The binder covers a mostly helical surface of an LpdD-like chaperone-like domain-containing protein from Eubacteriales. Two target helices supply a patch of isoleucine and leucine side chains, bordered by charged and polar residues on those helices and an adjoining loop.

Target sequence: MIEIVRKKNRLELKMMAAGMGDDLCVMLTGGDRPHLGAVTVGSGTGDLKTFTFDRHKENIITELFSSRLKREYAGNFAVCCGIHMNNISQEELELVIQLCRDMAEELCALLKNRAG

The starting design is a 78-residue minibinder that meets this surface mainly through its first two helices: SQEEEDRQAQDWALAILKLLAGNPRIDLEDFEADLAVIQRYMEQNKGAMARMTPEMRARVEKALARVKAKGEELKRQQ

Modelled complex:
Amino acid sequence: MIEIVRKKNRLELKMMAAGMGDDLCVMLTGGDRPHLGAVTVGSGTGDLKTFTFDRHKENIITELFSSRLKREYAGNFAVCCGIHMNNISQEELELVIQLCRDMAEELCALLKNRAG
Amino acid sequence: SQEEEDRQAQDWALAILKLLAGNPRIDLEDFEADLAVIQRYMEQNKGAMARMTPEMRARVEKALARVKAKGEELKRQQ
Repeated sequence: MIEIVRKKNRLELKMMAAGMGDDLCVMLTGGDRPHLGAVTVGSGTGDLKTFTFDRHKENIITELFSSRLKREYAGNFAVCCGIHMNNISQEELELVIQLCRDMAEELCALLKNRAG
Repeated sequence: SQEEEDRQAQDWALAILKLLAGNPRIDLEDFEADLAVIQRYMEQNKGAMARMTPEMRARVEKALARVKAKGEELKRQQ
């Protein structure tokens, strides 16, 4: 299992990635009251498909994360996200997206090293 | 409420547009993939986008112009 944590200001976000044979399950979570909001599934060779729970917007995060992951990972993957912050500011929204993208880059780097 | 959901959708769209426009290390492939994601998101939320205040619309249009300029820059570097 791979675990990546990013903490900045009041935000604390965690990515956990677990293997399922040659496939991957990723969870993105954090904030003050996380709740599962969206799941994107796909592969490096296929299209992405997303399910979003009512009134949740985490599909934007799972889709951005998966779009990056599919460049480096040929197998099947699922990316789940539940991130919530009360009274989140515009600057904090930008930070959430940036931190999730940074975690995707780090995961991709770790996956490349395993191929060696 | 609808107003809260609209504002949330608008805030997320603006945040992603600003980050896409301002990413100094993004390559063209990642830029185009992220752009496709945000375009689909804005279409999925077209009601919320249509209901933006003039102030929010000005911010979004400015961010969209910057994204367009970024894309043109990246294509010239290919």

All structures and outcomes here are computed, so each change in binding is a prediction and not a measurement. Every step makes a mutation in the current lead, the best design so far, and is judged against it.

We begin with D11N in helix 1. Binder Asp11 has a backbone hydrogen bond to target Gln90 and rests against Leu93. Predicted binding is about the same. Asparagine keeps the hydrogen bond and loses the Leu93 contact, suggesting that neither that contact nor the negative charge contributes much.

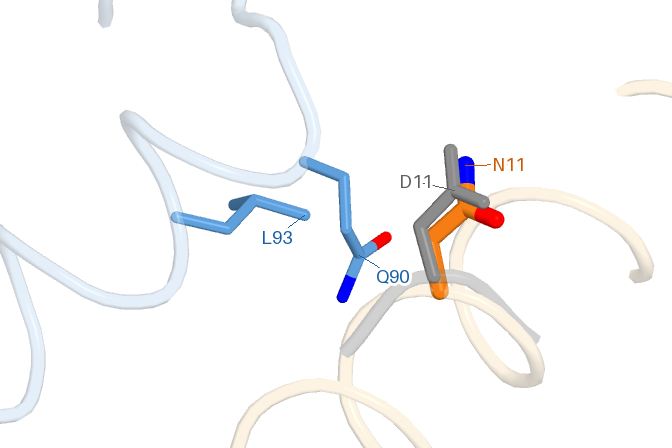
D11N beside target Gln90 and Leu93, with the old side chain gray, the new one orange and target residues blue. In every panel, a dashed line is a polar contact in that particular model; some don't hold up in repeat predictions, and the text doesn't count them.

E5Q alters a helix 1 glutamate that lies against Arg55 in the target loop and forms a salt bridge with it. The variant is predicted to bind about as well as the start. Glutamine still touches Arg55 but cannot pair charges with it. Salt bridges at an interface's edge compete with water, which may make this one dispensable.

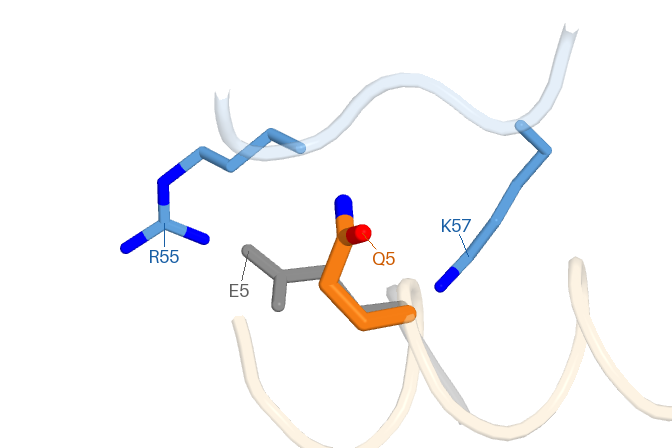
E5Q with target Arg55 and Lys57.

In helix 2, A33L enlarges an alanine that only grazes target Ser67. The prediction hardly moves. Leucine makes the same marginal contact, so its added bulk apparently finds nothing to fill.

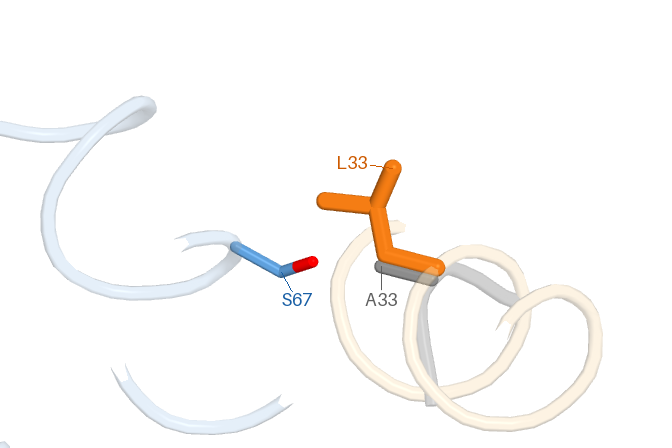
A33L next to target Ser67.

K18L replaces a helix 1 lysine that both leans on target Glu94 and forms a salt bridge with it. This design is predicted to bind worse. Leucine has no charge to offer and scarcely reaches Glu94, so the lost pairing, the lost packing or both could be responsible.

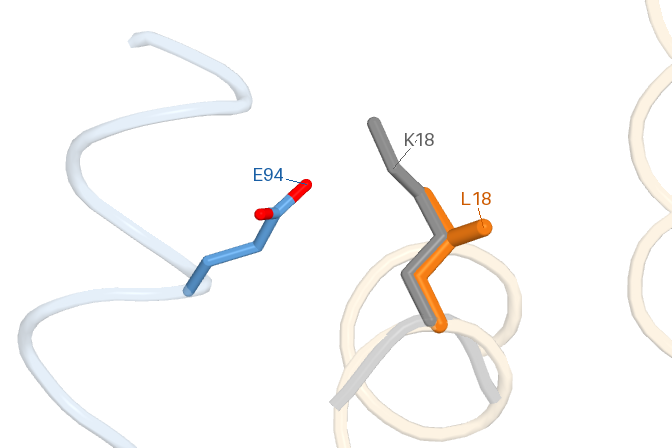
K18L facing target Glu94.

The next step is W12F. Binder Trp12 reaches from helix 1 to target Lys57, Ile60, Ile61, Leu93 and Ile97, spanning both target helices. No real change in binding is predicted. Phenylalanine touches the same residues, and a smaller aromatic ring seems sufficient to cover this hydrophobic patch.

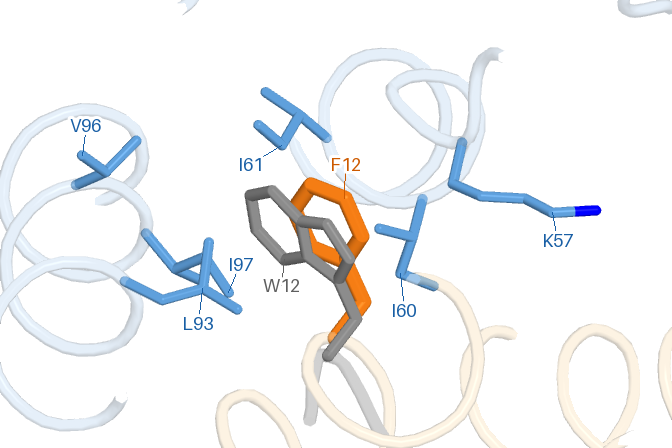
W12F among target Lys57, Ile60, Ile61, Leu93, Val96 and Ile97.

D34V changes a helix 2 aspartate that contacts target Leu64 and pairs with Arg101. The variant is predicted to bind much as before. Valine retains Leu64 without the salt bridge, and binder Leu19 loses contact with target Glu94. A nonpolar side chain beside Leu64 may compensate for the missing charge pair.

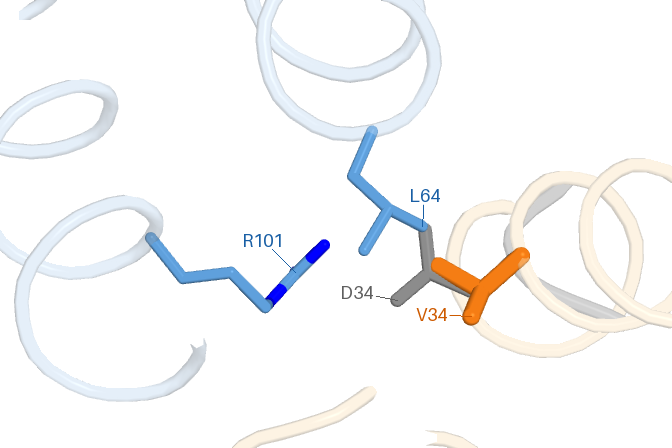
D34V with target Leu64 and Arg101.

With L14I, the helix 1 leucine resting on target Gln90 becomes its isomer. Predicted binding stays level. Isoleucine only brushes Gln90 and Glu94, while binder Leu19 trades target Glu94 for Arg101. Close packing at position 14 appears to matter little.

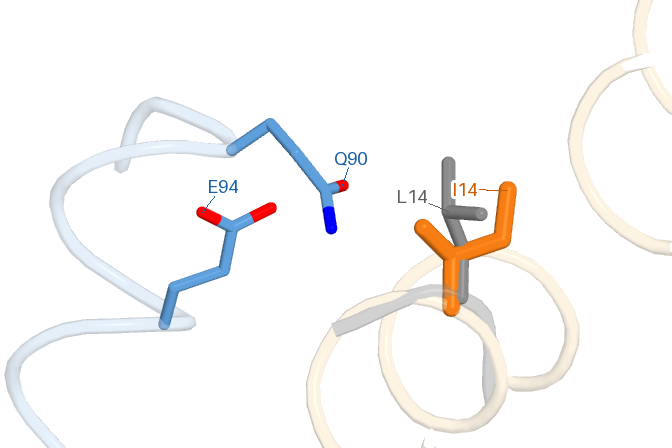
L14I near target Gln90 and Glu94.

K18I returns to the binder lysine that lies along target Glu94 and pairs with its charge. This variant is predicted to bind about as well as the start. Isoleucine gives up the salt bridge, as leucine does, but stays against Glu94. Taken together, the two mutations suggest that packing matters more than charge here.

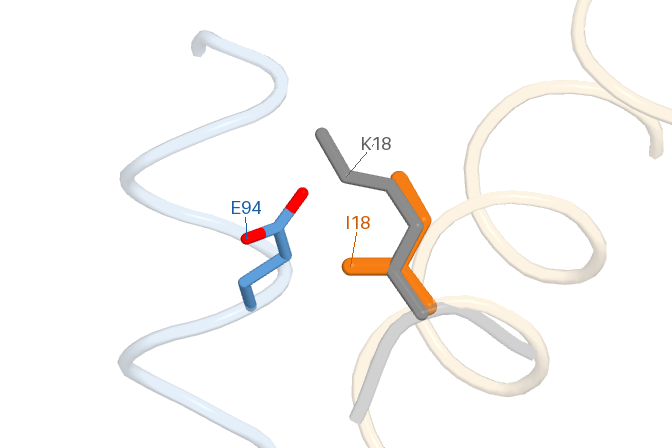
K18I beside target Glu94.

D30Q acts on helix 2, where binder Asp30 forms salt bridges with target Arg68 and Arg71, touches the latter, and sits near the like charge of Glu105. The result is predicted to bind far better and becomes the current lead. Gln30 hydrogen-bonds to target Ser67 and Arg71 and lies against both arginines, while binder Asp34 gains a hydrogen bond to Ser67. The neutral amide probably relieves repulsion from Glu105 while supporting a polar network. The lesson is to judge a salt bridge together with all the charges around it.

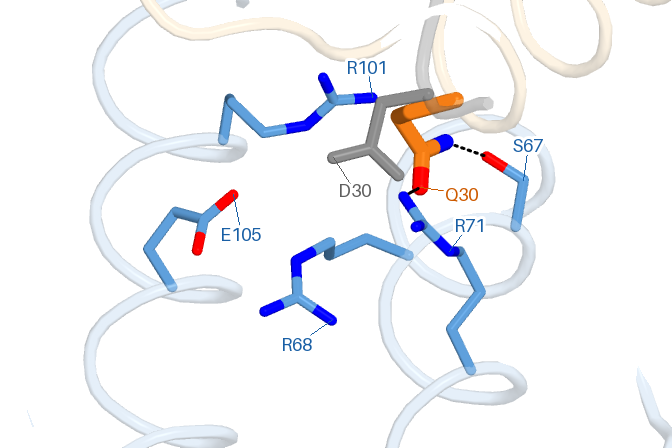
D30Q with target Ser67, Arg68, Arg71, Arg101 and Glu105.

R59H, made with Gln30 in place, changes a helix 3 arginine that just reaches target Gln90. Binding is predicted to be essentially unchanged. Histidine has no lasting contact with the target, consistent with a position outside the working interface.

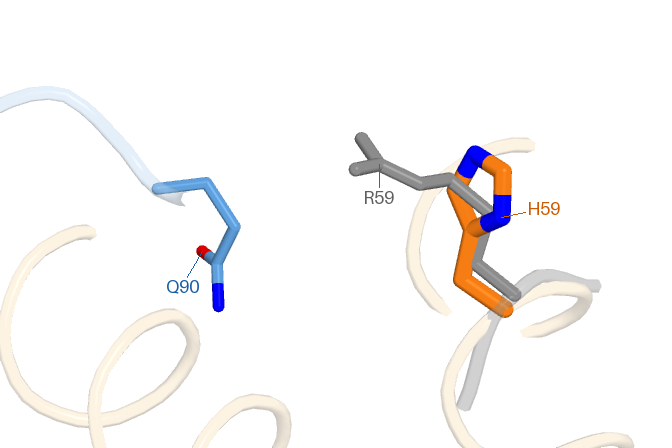
R59H and target Gln90.

Q30R puts a positive charge where the binder's glutamine engages target Ser67, Arg68 and Arg71. The design is predicted to bind far worse, so Gln30 stays. Arginine forms a salt bridge with target Glu105 but presses its charge against Arg68 and Arg71. Binder Asp34 also loses its bonds to Ser67 and Arg101, although binder Leu19 gains a backbone hydrogen bond to Arg101. Either charge at position 30 meets a like charge on the target, which likely explains why the neutral residue fares best of the three.

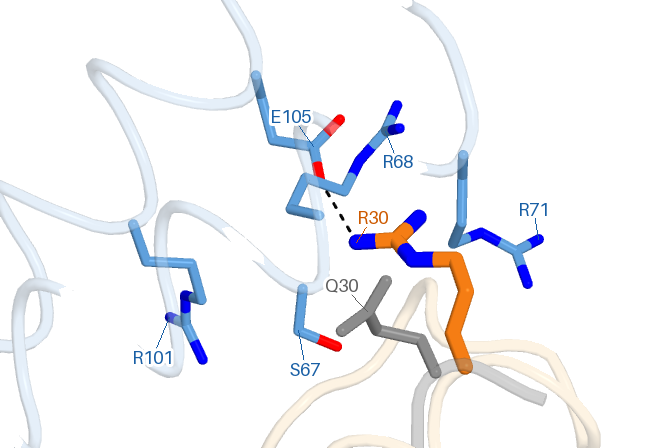
Q30R with target Ser67, Arg68, Arg71, Arg101 and Glu105.

Further along helix 2, N45E replaces an asparagine hydrogen-bonded to target Lys57. The variant is predicted to bind neither better nor worse. Glutamate makes a salt bridge instead, and the cost of drawing its charge out of water may cancel the added attraction.

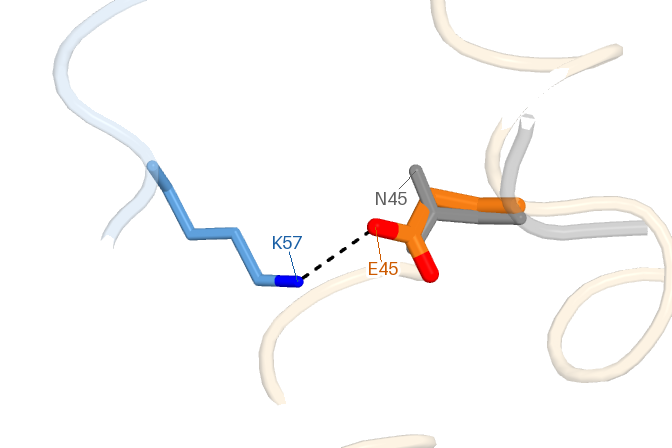
N45E beside target Lys57.

L14Y installs an aromatic ring where the binder's leucine meets target Gln90. Predicted binding is on a par with the current lead. Tyrosine keeps that contact, while binder Ala15 parts from target Glu94 and binder Asp34 loses its salt bridge to Arg101. Position 14 seems to tolerate quite different shapes.

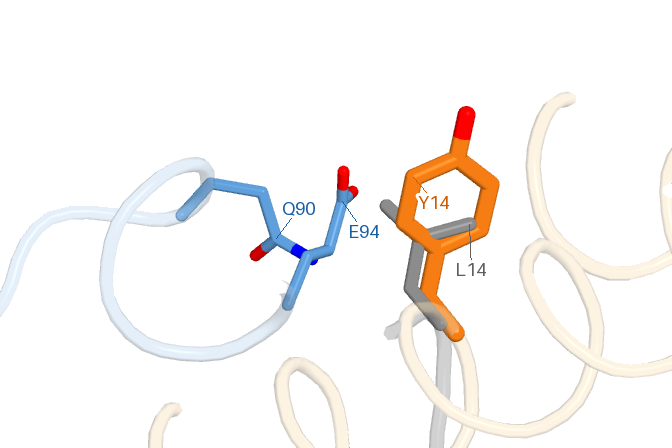
L14Y near target Gln90 and Glu94.

N45Q lengthens the binder amide that hydrogen-bonds to target Lys57. It makes little difference to predicted binding. Glutamine merely skims the lysine. Since a hydrogen bond, a salt bridge and a faint contact all fare alike, position 45 probably contributes little.

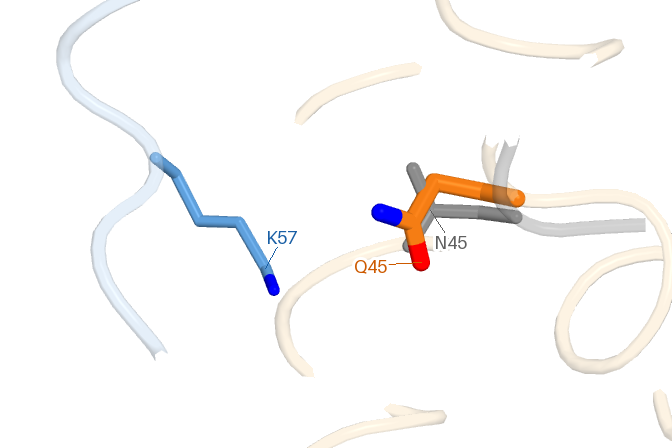
N45Q beside target Lys57.

D34Q revisits binder Asp34, which in the current lead touches target Leu64, hydrogen-bonds to Ser67 and pairs with Arg101. With this mutation the design is predicted to bind worse. Glutamine keeps only Leu64. Binder Gln30 also loses its hydrogen bond to Arg71, and binder Ile16 comes away from Leu64. New contacts from binder Leu19 and Asn23 to Arg101 evidently do not compensate. Valine is tolerated in the starting design, so the aspartate may matter more once it shares a network with Gln30, though the two steps differ in both replacement and background.

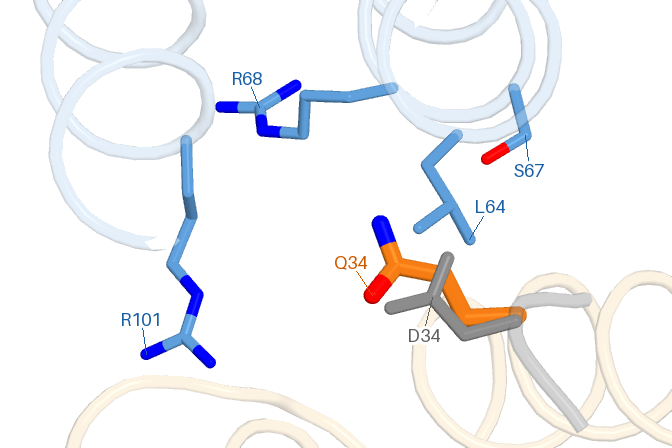
D34Q with target Leu64, Ser67, Arg68 and Arg101.

D11G removes the side chain of binder Asp11, whose only contact in the current lead is its backbone hydrogen bond to target Gln90. The variant is predicted to bind better and is carried forward. Glycine preserves the bond, and neighboring Trp12 now also reaches target Val96. Because asparagine at this position makes no difference in the starting design, losing bulk is a likelier cause than losing charge. Glycine usually destabilizes a helix, but here it may let the tryptophan settle closer.

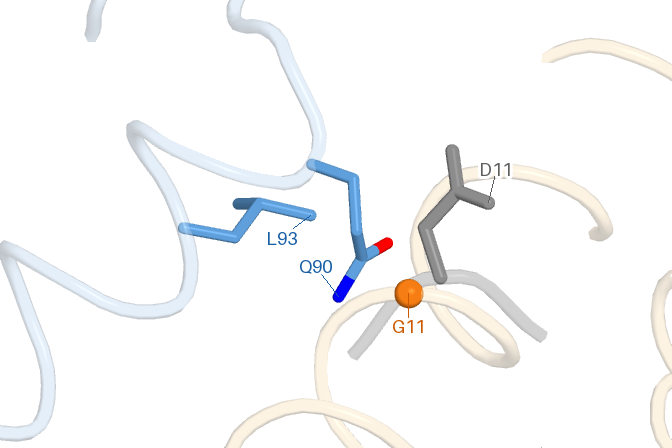
D11G beside target Gln90 and Leu93.

I16A shortens a helix 1 isoleucine lying on target Ile60, Leu64 and Ile97. This design is predicted to bind better, and it takes over as the current lead. Alanine touches only Ile60, but binder Gln8 and Ala9 gain contact with target Lys57, and binder Ala15 with Ile97. The larger side chain may prop the helix away from the surface, so that trimming it improves the fit of other residues.

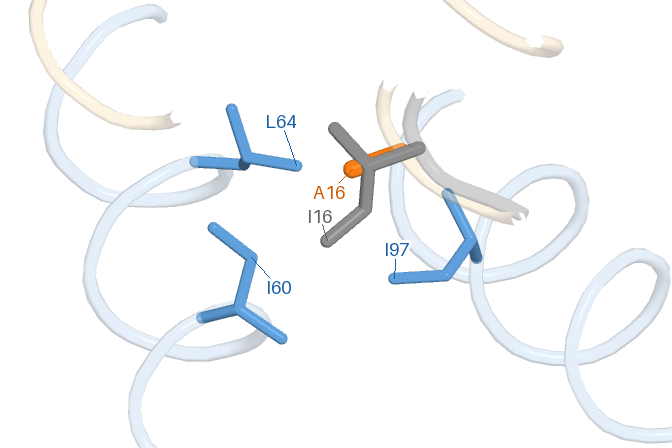
I16A with target Ile60, Leu64 and Ile97.

The best design overall is D11G+I16A+D30Q, which is predicted to bind far better than the start and has a confidently modelled interface.

Its sequence: SQEEEDRQAQGWALAALKLLAGNPRIDLEQFEADLAVIQRYMEQNKGAMARMTPEMRARVEKALARVKAKGEELKRQQ

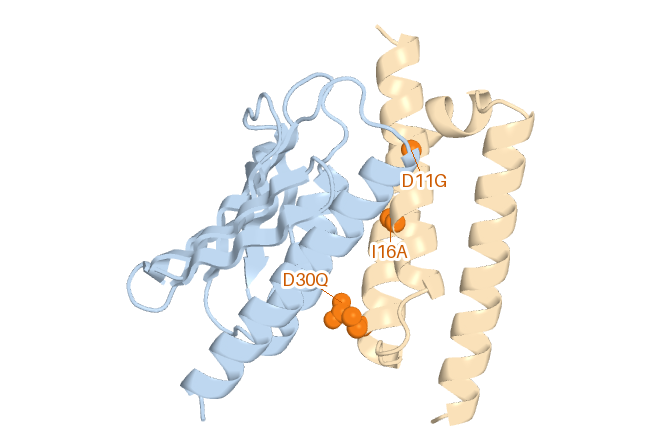
The whole final complex, with the target pale blue, the binder pale orange and the side chains that differ from the start as orange spheres.

For this target, the predictions favor a first helix that sits close to the hydrophobic patch. Binder position 12 covers target Ile60, Ile61, Leu93 and Ile97 with an aromatic ring, either tryptophan or phenylalanine, and small residues are preferred nearby: glycine at 11 and alanine at 16. Binder Ala15, Leu19, Val37 and Tyr41 extend the packing, though no step tests them. Position 18 should stay against target Glu94, as lysine and isoleucine do and leucine does not.

On the second helix, the predictions favor neutral glutamine at 30 together with aspartate at 34, which between them engage target Ser67, Arg68, Arg71 and Arg101. Avoid either charge at 30, and avoid glutamine at 34 alongside Gln30. Binder positions 5, 14, 33, 45 and 59 accept the replacements tried with little predicted gain or loss.